# Reading a modelled interface on the toxin RelE

## The surface and the starting design

The binder covers a face of RelE made mostly of helix, studded with lysines and glutamates, with a greasy strip of strand along one edge. RelE is a bacterial toxin that cleaves messenger RNA on the ribosome. The binder is a 92-residue helical miniprotein.

Target, RelE: MAYTVEFLKTAEEELAKLPKEAQRQIIKKVEVLRNDPRPPVAKQLKSAEKFLRLRVGDYRVIYLVEGKHLVVLVVSIGDRKDIYDRLEELSSRVKKWRHTKA

Starting binder: MSSAEKQAAEIKSRPAFKGIKDEEAKAKILEIAARLGEIEDEKDREKKARMIKEAQKAAKEARKKYTSPNAKAGIDELDRLLDVKAYLVQFQ

Every structure here is a model, and every effect on binding comes from a computed interface score; nothing was measured at the bench. Each mutant was built on the best design so far, called the parent.

In the starting model, helix 5 of the binder did most of the work. Its L81 and V84 lay against the target's A16 and the residues around it, L88 covered F7 and E12, and Y87 sat on I27. Near the end of the helix, F91 rested on V5, F7, E31 and R34, and its backbone made a hydrogen bond to R34. Charge framed these contacts: the binder's D83 paired with the target's K20, and its K85 with E12. On helix 1, Q7 hydrogen-bonded to K9. Two binder glutamates, E10 and E40, lay uncomfortably close to the target's E13 and E12.

## The A16 patch and its charged edge

The first mutant carried V84L, in the middle of helix 5. It was computed to be unfavorable, and the parent stayed in place. V84 had nestled against the target's E12, L15 and A16, whereas the model offered no reliable placement for L84. Leucine is the larger side chain, so it may simply have fitted less well in this spot.

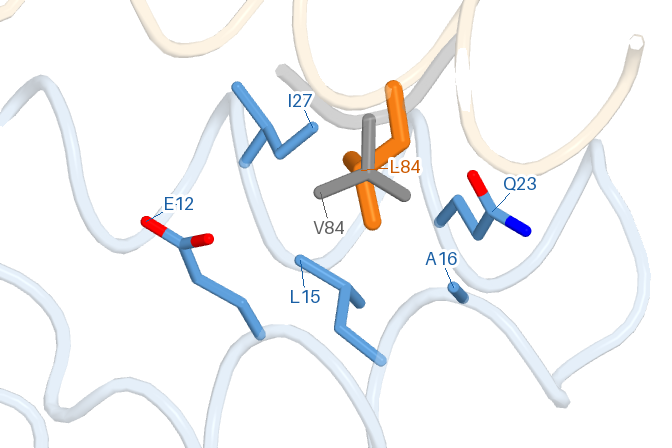
V84L on the binder, with the old side chain in gray, the new one in orange and the target's E12, L15, A16, Q23 and I27 in blue. These views use one predicted model apiece and draw its polar contacts as dashes; some don't hold up in repeat predictions, and the text doesn't count them.

The next mutant paired Q7R on helix 1 with K85H on helix 5. Together they were computed to be unfavorable, and neither was kept. Before the change, Q7 hydrogen-bonded to K9 of the target and K85 formed a salt bridge with E12. Afterwards the model placed neither new side chain dependably. Histidine is shorter than lysine and often uncharged, so it was probably a weaker partner for E12, though the pair of mutations cannot be separated here.

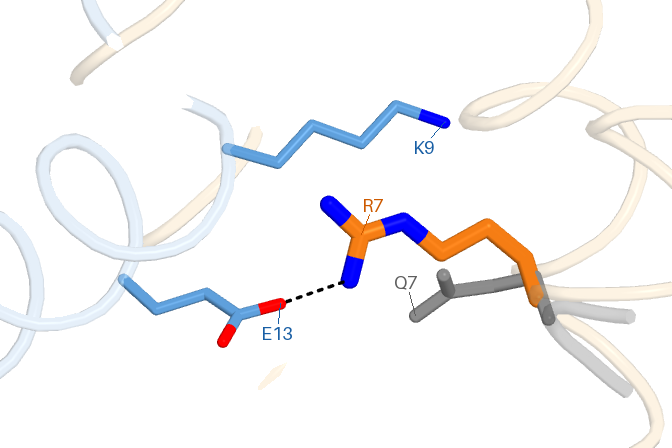
Q7R on the binder, near K9 and E13 of the target.

## Over I27

R80Q and Y87H, both on helix 5, came as a pair. The score barely moved, so the mutant was computed to be neither favorable nor unfavorable, and the parent was retained. The binder's residue 80 only grazed A16, as arginine and as glutamine alike. H87 still lay on the target's I27, as Y87 had. With both contacts preserved, a flat result is unsurprising.

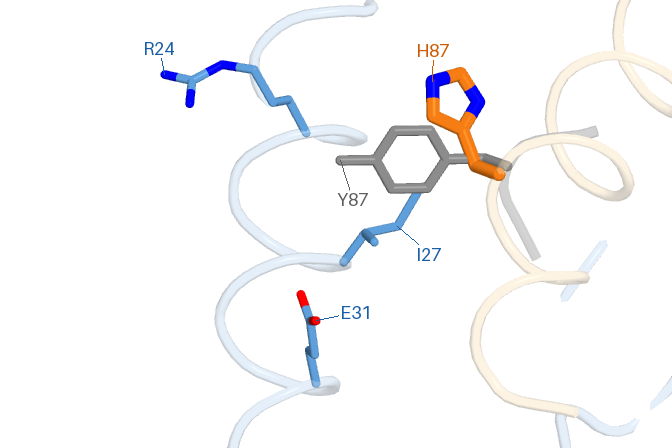
Y87H on the binder, near R24, I27 and E31 of the target.

I20V, in a loop, was then combined with Y87E. This mutant too was computed to be neutral, and the parent did not change. Residue 20 of the binder had no lasting contact with the target before or after. E87 kept its place on I27, but the neighboring F91 lost its contacts with V5 and F7. The contacts do not explain why that loss carried no predicted penalty.

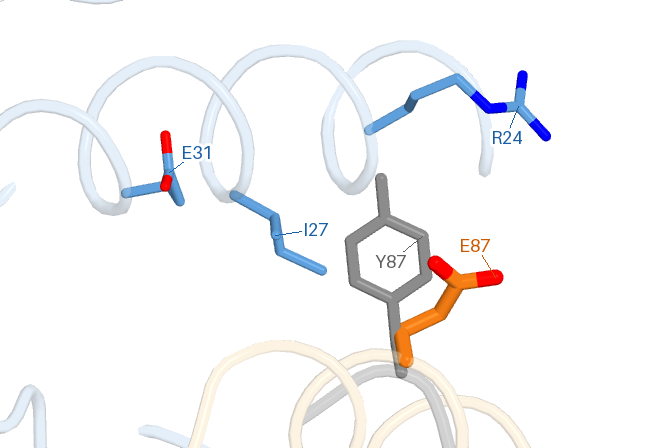
Y87E on the binder, near R24, I27 and E31 of the target.

## The end of helix 5, beside V5 and F7

Four mutations on helix 5 followed at once: L81V, K85V, L88I and F91W. The combination was computed to be unfavorable, and none of the four was carried forward. The parent had L81 against E13 and A16, K85 paired with E12, L88 on F7 and E12, and F91 on the strand edge. None of the replacements had a dependable position in the model. Valine has no charge to offer E12, which may have contributed, but the result cannot be assigned to any one mutation.

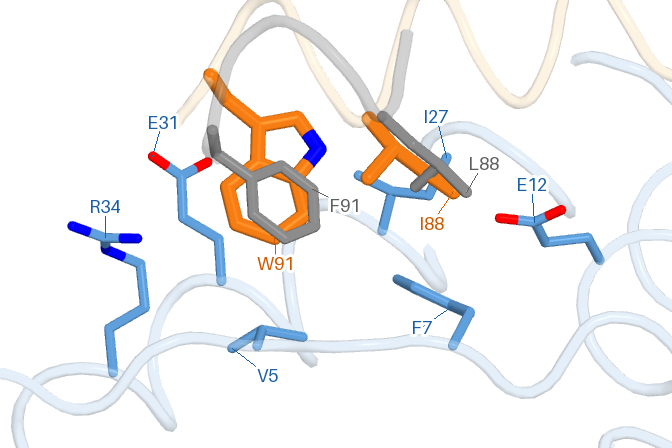
F91W and L88I on the binder, near V5, F7, E12, I27, E31 and R34 of the target.

F91Q was tested alone. It was computed to be neutral, leaving the parent unchanged. F91 had covered V5, F7, E31 and R34; Q91 kept only E31, together with the hydrogen bond from its own backbone to R34. Losing so much greasy contact would normally be expected to cost something, and the contacts do not show why it did not.

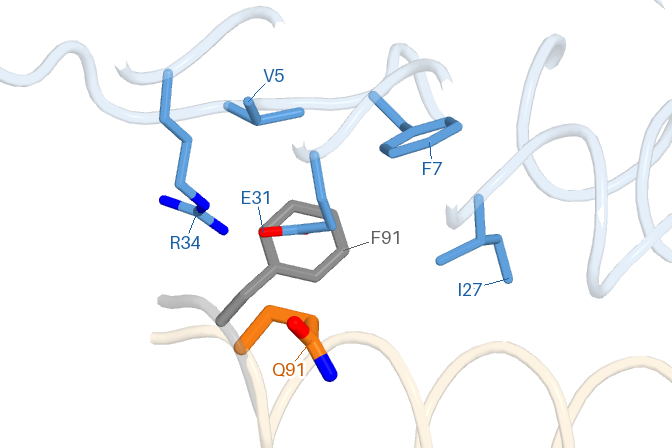
F91Q on the binder, near V5, F7, I27, E31 and R34 of the target.

Q7R and F91W were then joined in one mutant. The pair was computed to be strongly favorable, and both mutations entered the parent. R7 now formed a salt bridge with the target's E13, where Q7 had hydrogen-bonded to K9. W91 kept V5, F7 and E31 and added I27 and V30, although the former contacts with R34 were absent from this model. Elsewhere, S3 hydrogen-bonded to K9 and L81 reached E12. Tryptophan's larger aromatic surface suits a greasy strip like this one, a likely part of the gain, but the two mutations were not separated.

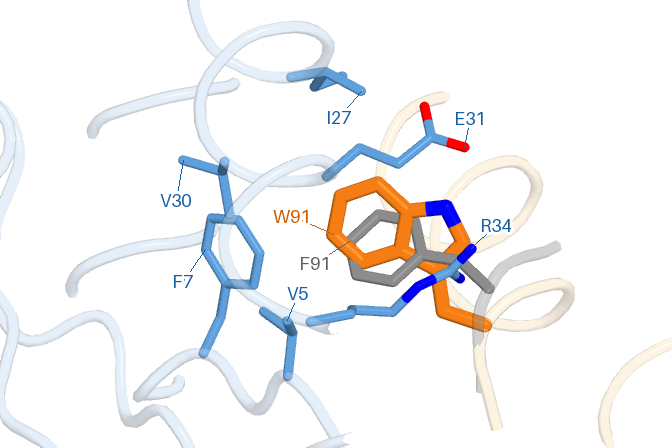
F91W on the binder, near V5, F7, I27, V30, E31 and R34 of the target.

## Around K20 and A16

R7M on helix 1 and D83M on helix 5 exchanged two charged side chains for methionine. The mutant was computed to be about equal to its parent, which was kept. The salt bridges from R7 to E13 and from D83 to K20 both disappeared; M7 had no lasting contact, and M83 only skimmed K20 and Q23. In compensation, the binder's D79 paired with K20, and the side chain of R80 hydrogen-bonded to the backbone of A16. The new acidic partner for K20 may have offset the loss of D83.

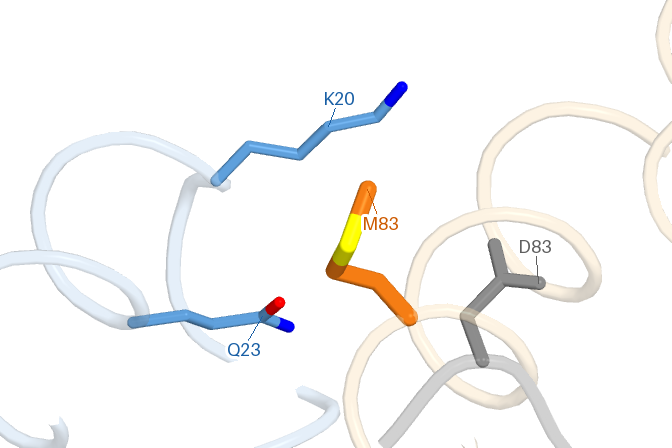
D83M on the binder, near K20 and Q23 of the target.

R80K came next, on its own. It was computed to be favorable, and K80 joined the parent. Yet K80 touched A16 as lightly as R80 had. The hydrogen bond from S3 to K9 was lost, while E10 no longer crowded the like-charged E13. These small shifts do not clearly account for the improvement.

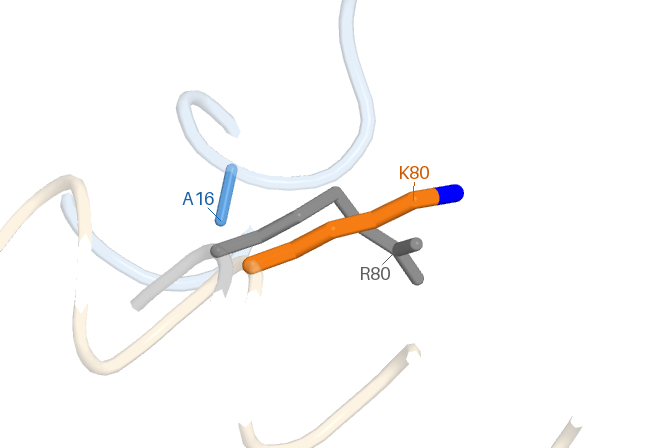
R80K on the binder, near A16 of the target.

## Back to the strand edge

The following mutant combined R7N, V84I, L88Y and W91L. It was computed to be strongly unfavorable, and the parent held. In the parent, R7 was paired with E13, V84 sat on A16, L88 on F7 and E12, and W91 on V5, F7, I27, E31 and R34, with a backbone hydrogen bond to R34. The model could not settle any of the four replacements. Leucine lacks tryptophan's broad aromatic surface, one plausible contributor among several.

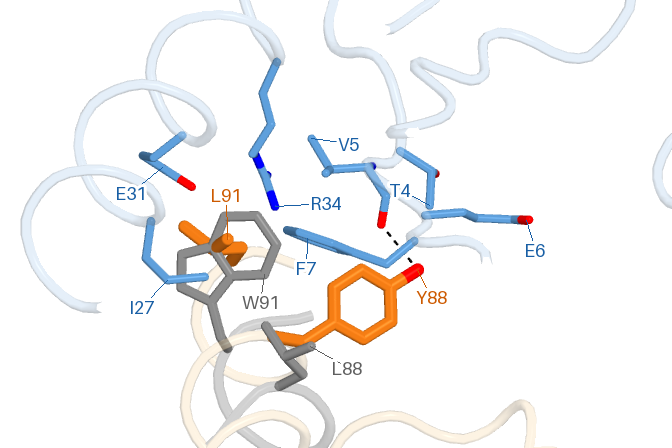
W91L and L88Y on the binder, near T4, V5, E6, F7, I27, E31 and R34 of the target.

K80R and W91F then reversed two earlier gains together, leaving the starting design plus Q7R. The mutant was computed to be strongly unfavorable, and the parent was unchanged. F91 still covered V5, I27, E31 and R34, but lost F7 and the backbone hydrogen bond to R34. R80 lay more fully on A16, L81 let go of E12, and E10 again came close to E13. Phenylalanine's smaller ring probably covered the greasy strip less well.

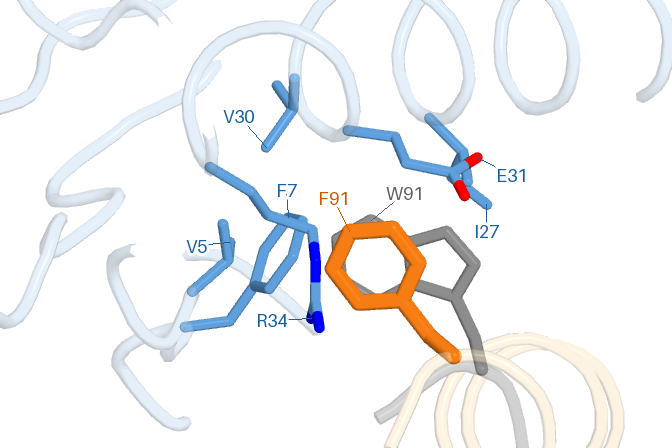
W91F on the binder, near V5, F7, I27, V30, E31 and R34 of the target.

W91F reappeared beside L81M, this time with K80 left in place. The result was computed to be unfavorable, so neither mutation was adopted. F91 touched all of V5, F7, I27, V30, E31 and R34, but without the backbone hydrogen bond to R34. M81 merely brushed A16, where L81 had also covered E12 and E13. On helix 1, R7 left E13 and ended up near K9, a meeting of two positive charges that may have added to the cost.

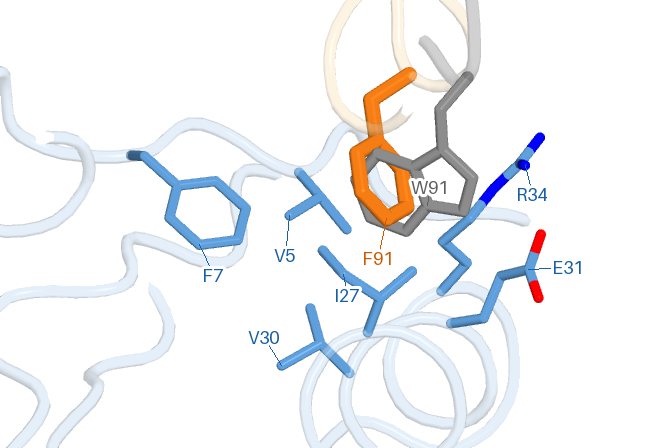
W91F on the binder, near V5, F7, I27, V30, E31 and R34 of the target.

K80R, L81M, K85L and W91M made up a larger set. As a group they were computed to be unfavorable, and the parent remained. M91 kept V5, I27, E31 and the backbone hydrogen bond to R34, but lost F7 and the packing against R34. L85 only grazed E12, M81 held E13 and A16, and R80 lay on A16 while its side chain hydrogen-bonded to that residue's backbone. New salt bridges from E40 to K9 and from D79 to K20 did not rescue the score. Uncharged leucine could not replace K85's salt bridge with E12, which may be part of the reason.

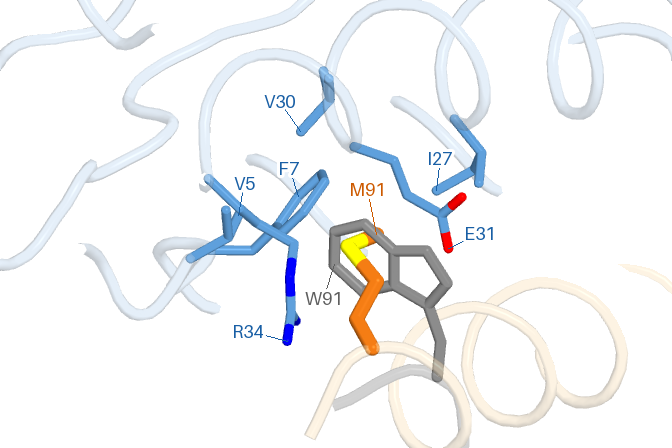
W91M on the binder, near V5, F7, I27, V30, E31 and R34 of the target.

## From A16 to Q23

K80R and L81M were next tried without any change at 91. The mutant was computed to be on a par with the parent, which stayed. R80's side chain hydrogen-bonded to the backbone of A16, and its own backbone did the same to Q23. M81 kept A16 but lost E12 and E13. D79 paired with K20 and W91 hydrogen-bonded to E31, while R7 lost E13, E40 left K9, and W91 gave up its backbone hydrogen bond to R34. Gains and losses appear to have roughly balanced.

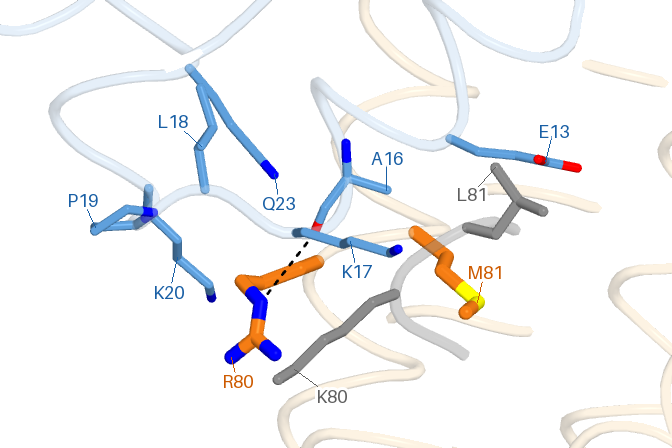
K80R and L81M on the binder, near E13, A16, K17, L18, P19, K20 and Q23 of the target.

R7Q and K80R together left the starting design with F91W as its only change. This mutant was computed to be strongly unfavorable against the parent, and it was set aside. Q7 lightly touched K9 in place of R7's salt bridge with E13. R80 made its side-chain hydrogen bond to the backbone of A16 and lay against that residue, V84 gained E12, and L81 lost it. E40 no longer rested on K9. The contacts do not explain so large a drop, but they do show that W91 could be well placed in a design that still scored poorly.

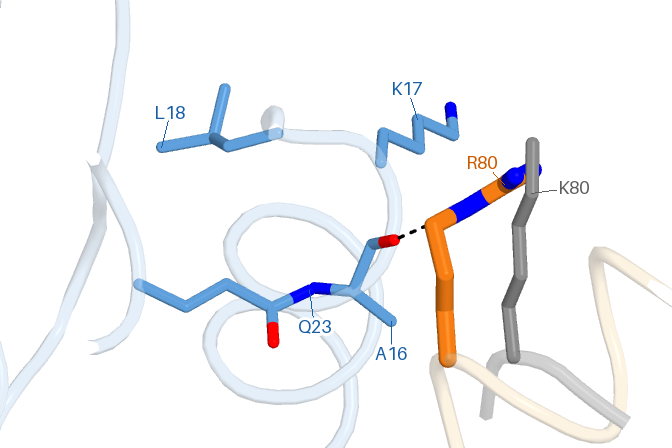
K80R on the binder, near A16, K17, L18 and Q23 of the target.

The same two mutations, R7Q and K80R, were then joined by L81M and Q90R. This set was computed to be favorable, and all four became part of the parent. The modelled pose moved somewhat. R80 again bonded through its side chain to the backbone of A16 and through its backbone to Q23, with M81 on A16. E40 formed a salt bridge with K9, D79 formed one with K20, and V84 reached E12, though W91 lost its backbone hydrogen bond to R34. Neither Q7 nor R90 had a lasting contact. The added pairs of opposite charge may have helped, but no single mutation can take the credit.

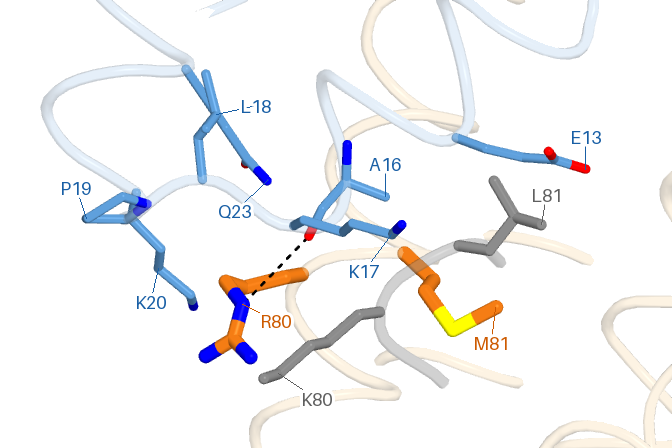
L81M and K80R on the binder, near E13, A16, K17, L18, P19, K20 and Q23 of the target.

## The charged rim

E40M on helix 3 was combined with R80L, K85L and Y87R on helix 5. The mutant was computed to be strongly unfavorable, and the parent was kept. The pose shifted again. M40 only skimmed K9, E12, E13 and A16, replacing E40's salt bridge with K9. L80 spread over K20, Q23 and R24 but lost R80's hydrogen bonds, L85 lost the salt bridge with E12, and R87 hardly reached I27. New salt bridges from K6 to E13 and from D41 to K9 came with the loss of D79's pairing with K20. Swapping three charged side chains for greasy ones probably left the target's charges less well matched.

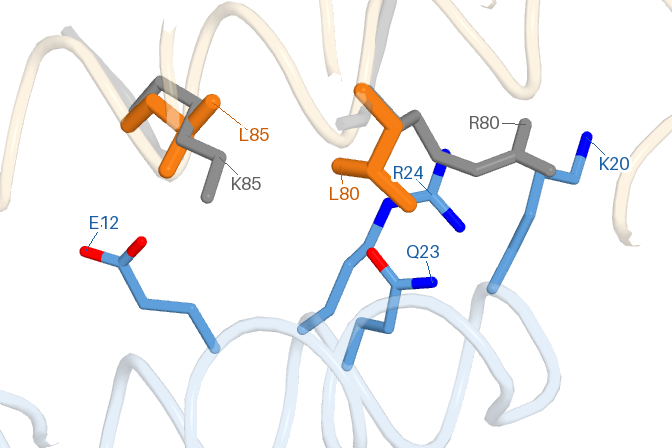
R80L and K85L on the binder, near E12, K20, Q23 and R24 of the target, with the old binder laid onto the new pose.

## The assembled interface

The best design was therefore the parent of that last mutant. It differed from the start at only three positions, L81M, Q90R and F91W, and was computed to be strongly favorable relative to it.

Final binder: MSSAEKQAAEIKSRPAFKGIKDEEAKAKILEIAARLGEIEDEKDREKKARMIKEAQKAAKEARKKYTSPNAKAGIDELDRMLDVKAYLVRWQ

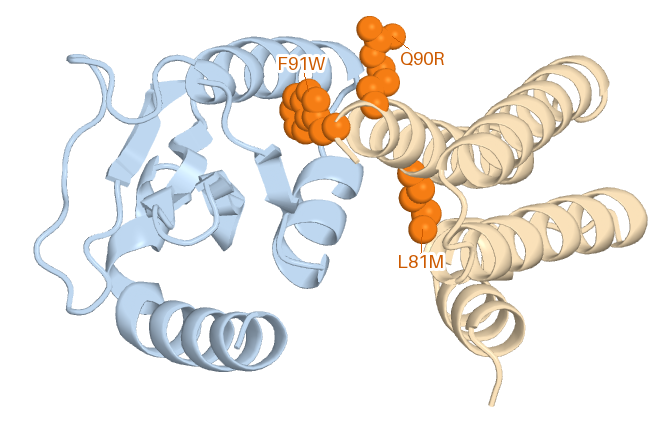
The whole final complex, with the target in pale blue, the binder in pale orange and the side chains that differ from the start as orange spheres.

## What this target wants from a binder

The predictions favor a binder helix that lays greasy side chains along A16, I27 and the V5–F7 strip, with charged side chains matched to the lysines and glutamates around them.

At position 91, facing V5, F7, I27 and V30, they favor tryptophan. Both improved backgrounds that retained it scored well, and every mutant that replaced it scored worse, though always alongside other mutations. Tryptophan was not sufficient by itself, and in the starting design phenylalanine and glutamine scored alike.

Near A16, valine at 84 is the safer choice: leucine alone was unfavorable, and isoleucine appeared only in a failing group. Methionine at 81 was tolerated and is present in the final design. Position 80 accepted arginine, lysine and, in one pair, glutamine; leucine there occurred only in a strongly unfavorable group. At 88, leucine covered F7 and E12, and its replacements were never tested alone.

For the charges, the predictions favor a lysine at 85 to meet E12, since histidine, valine and leucine all appeared in unfavorable mutants. Acidic residues at 79 and 83 suit K20, though losing one may be affordable if the other takes over. E40 suits K9, despite its closeness to E12. Position 87, over I27, tolerated histidine and glutamate, while arginine was seen only in a failing group. Position 7 depended on its background, and the benefit of arginine at 90, which made no lasting contact, remains unexplained.

What to avoid, on this evidence, is extra bulk at 84, a smaller side chain at 91 once tryptophan is in place, and trading several charged rim residues for greasy ones at once.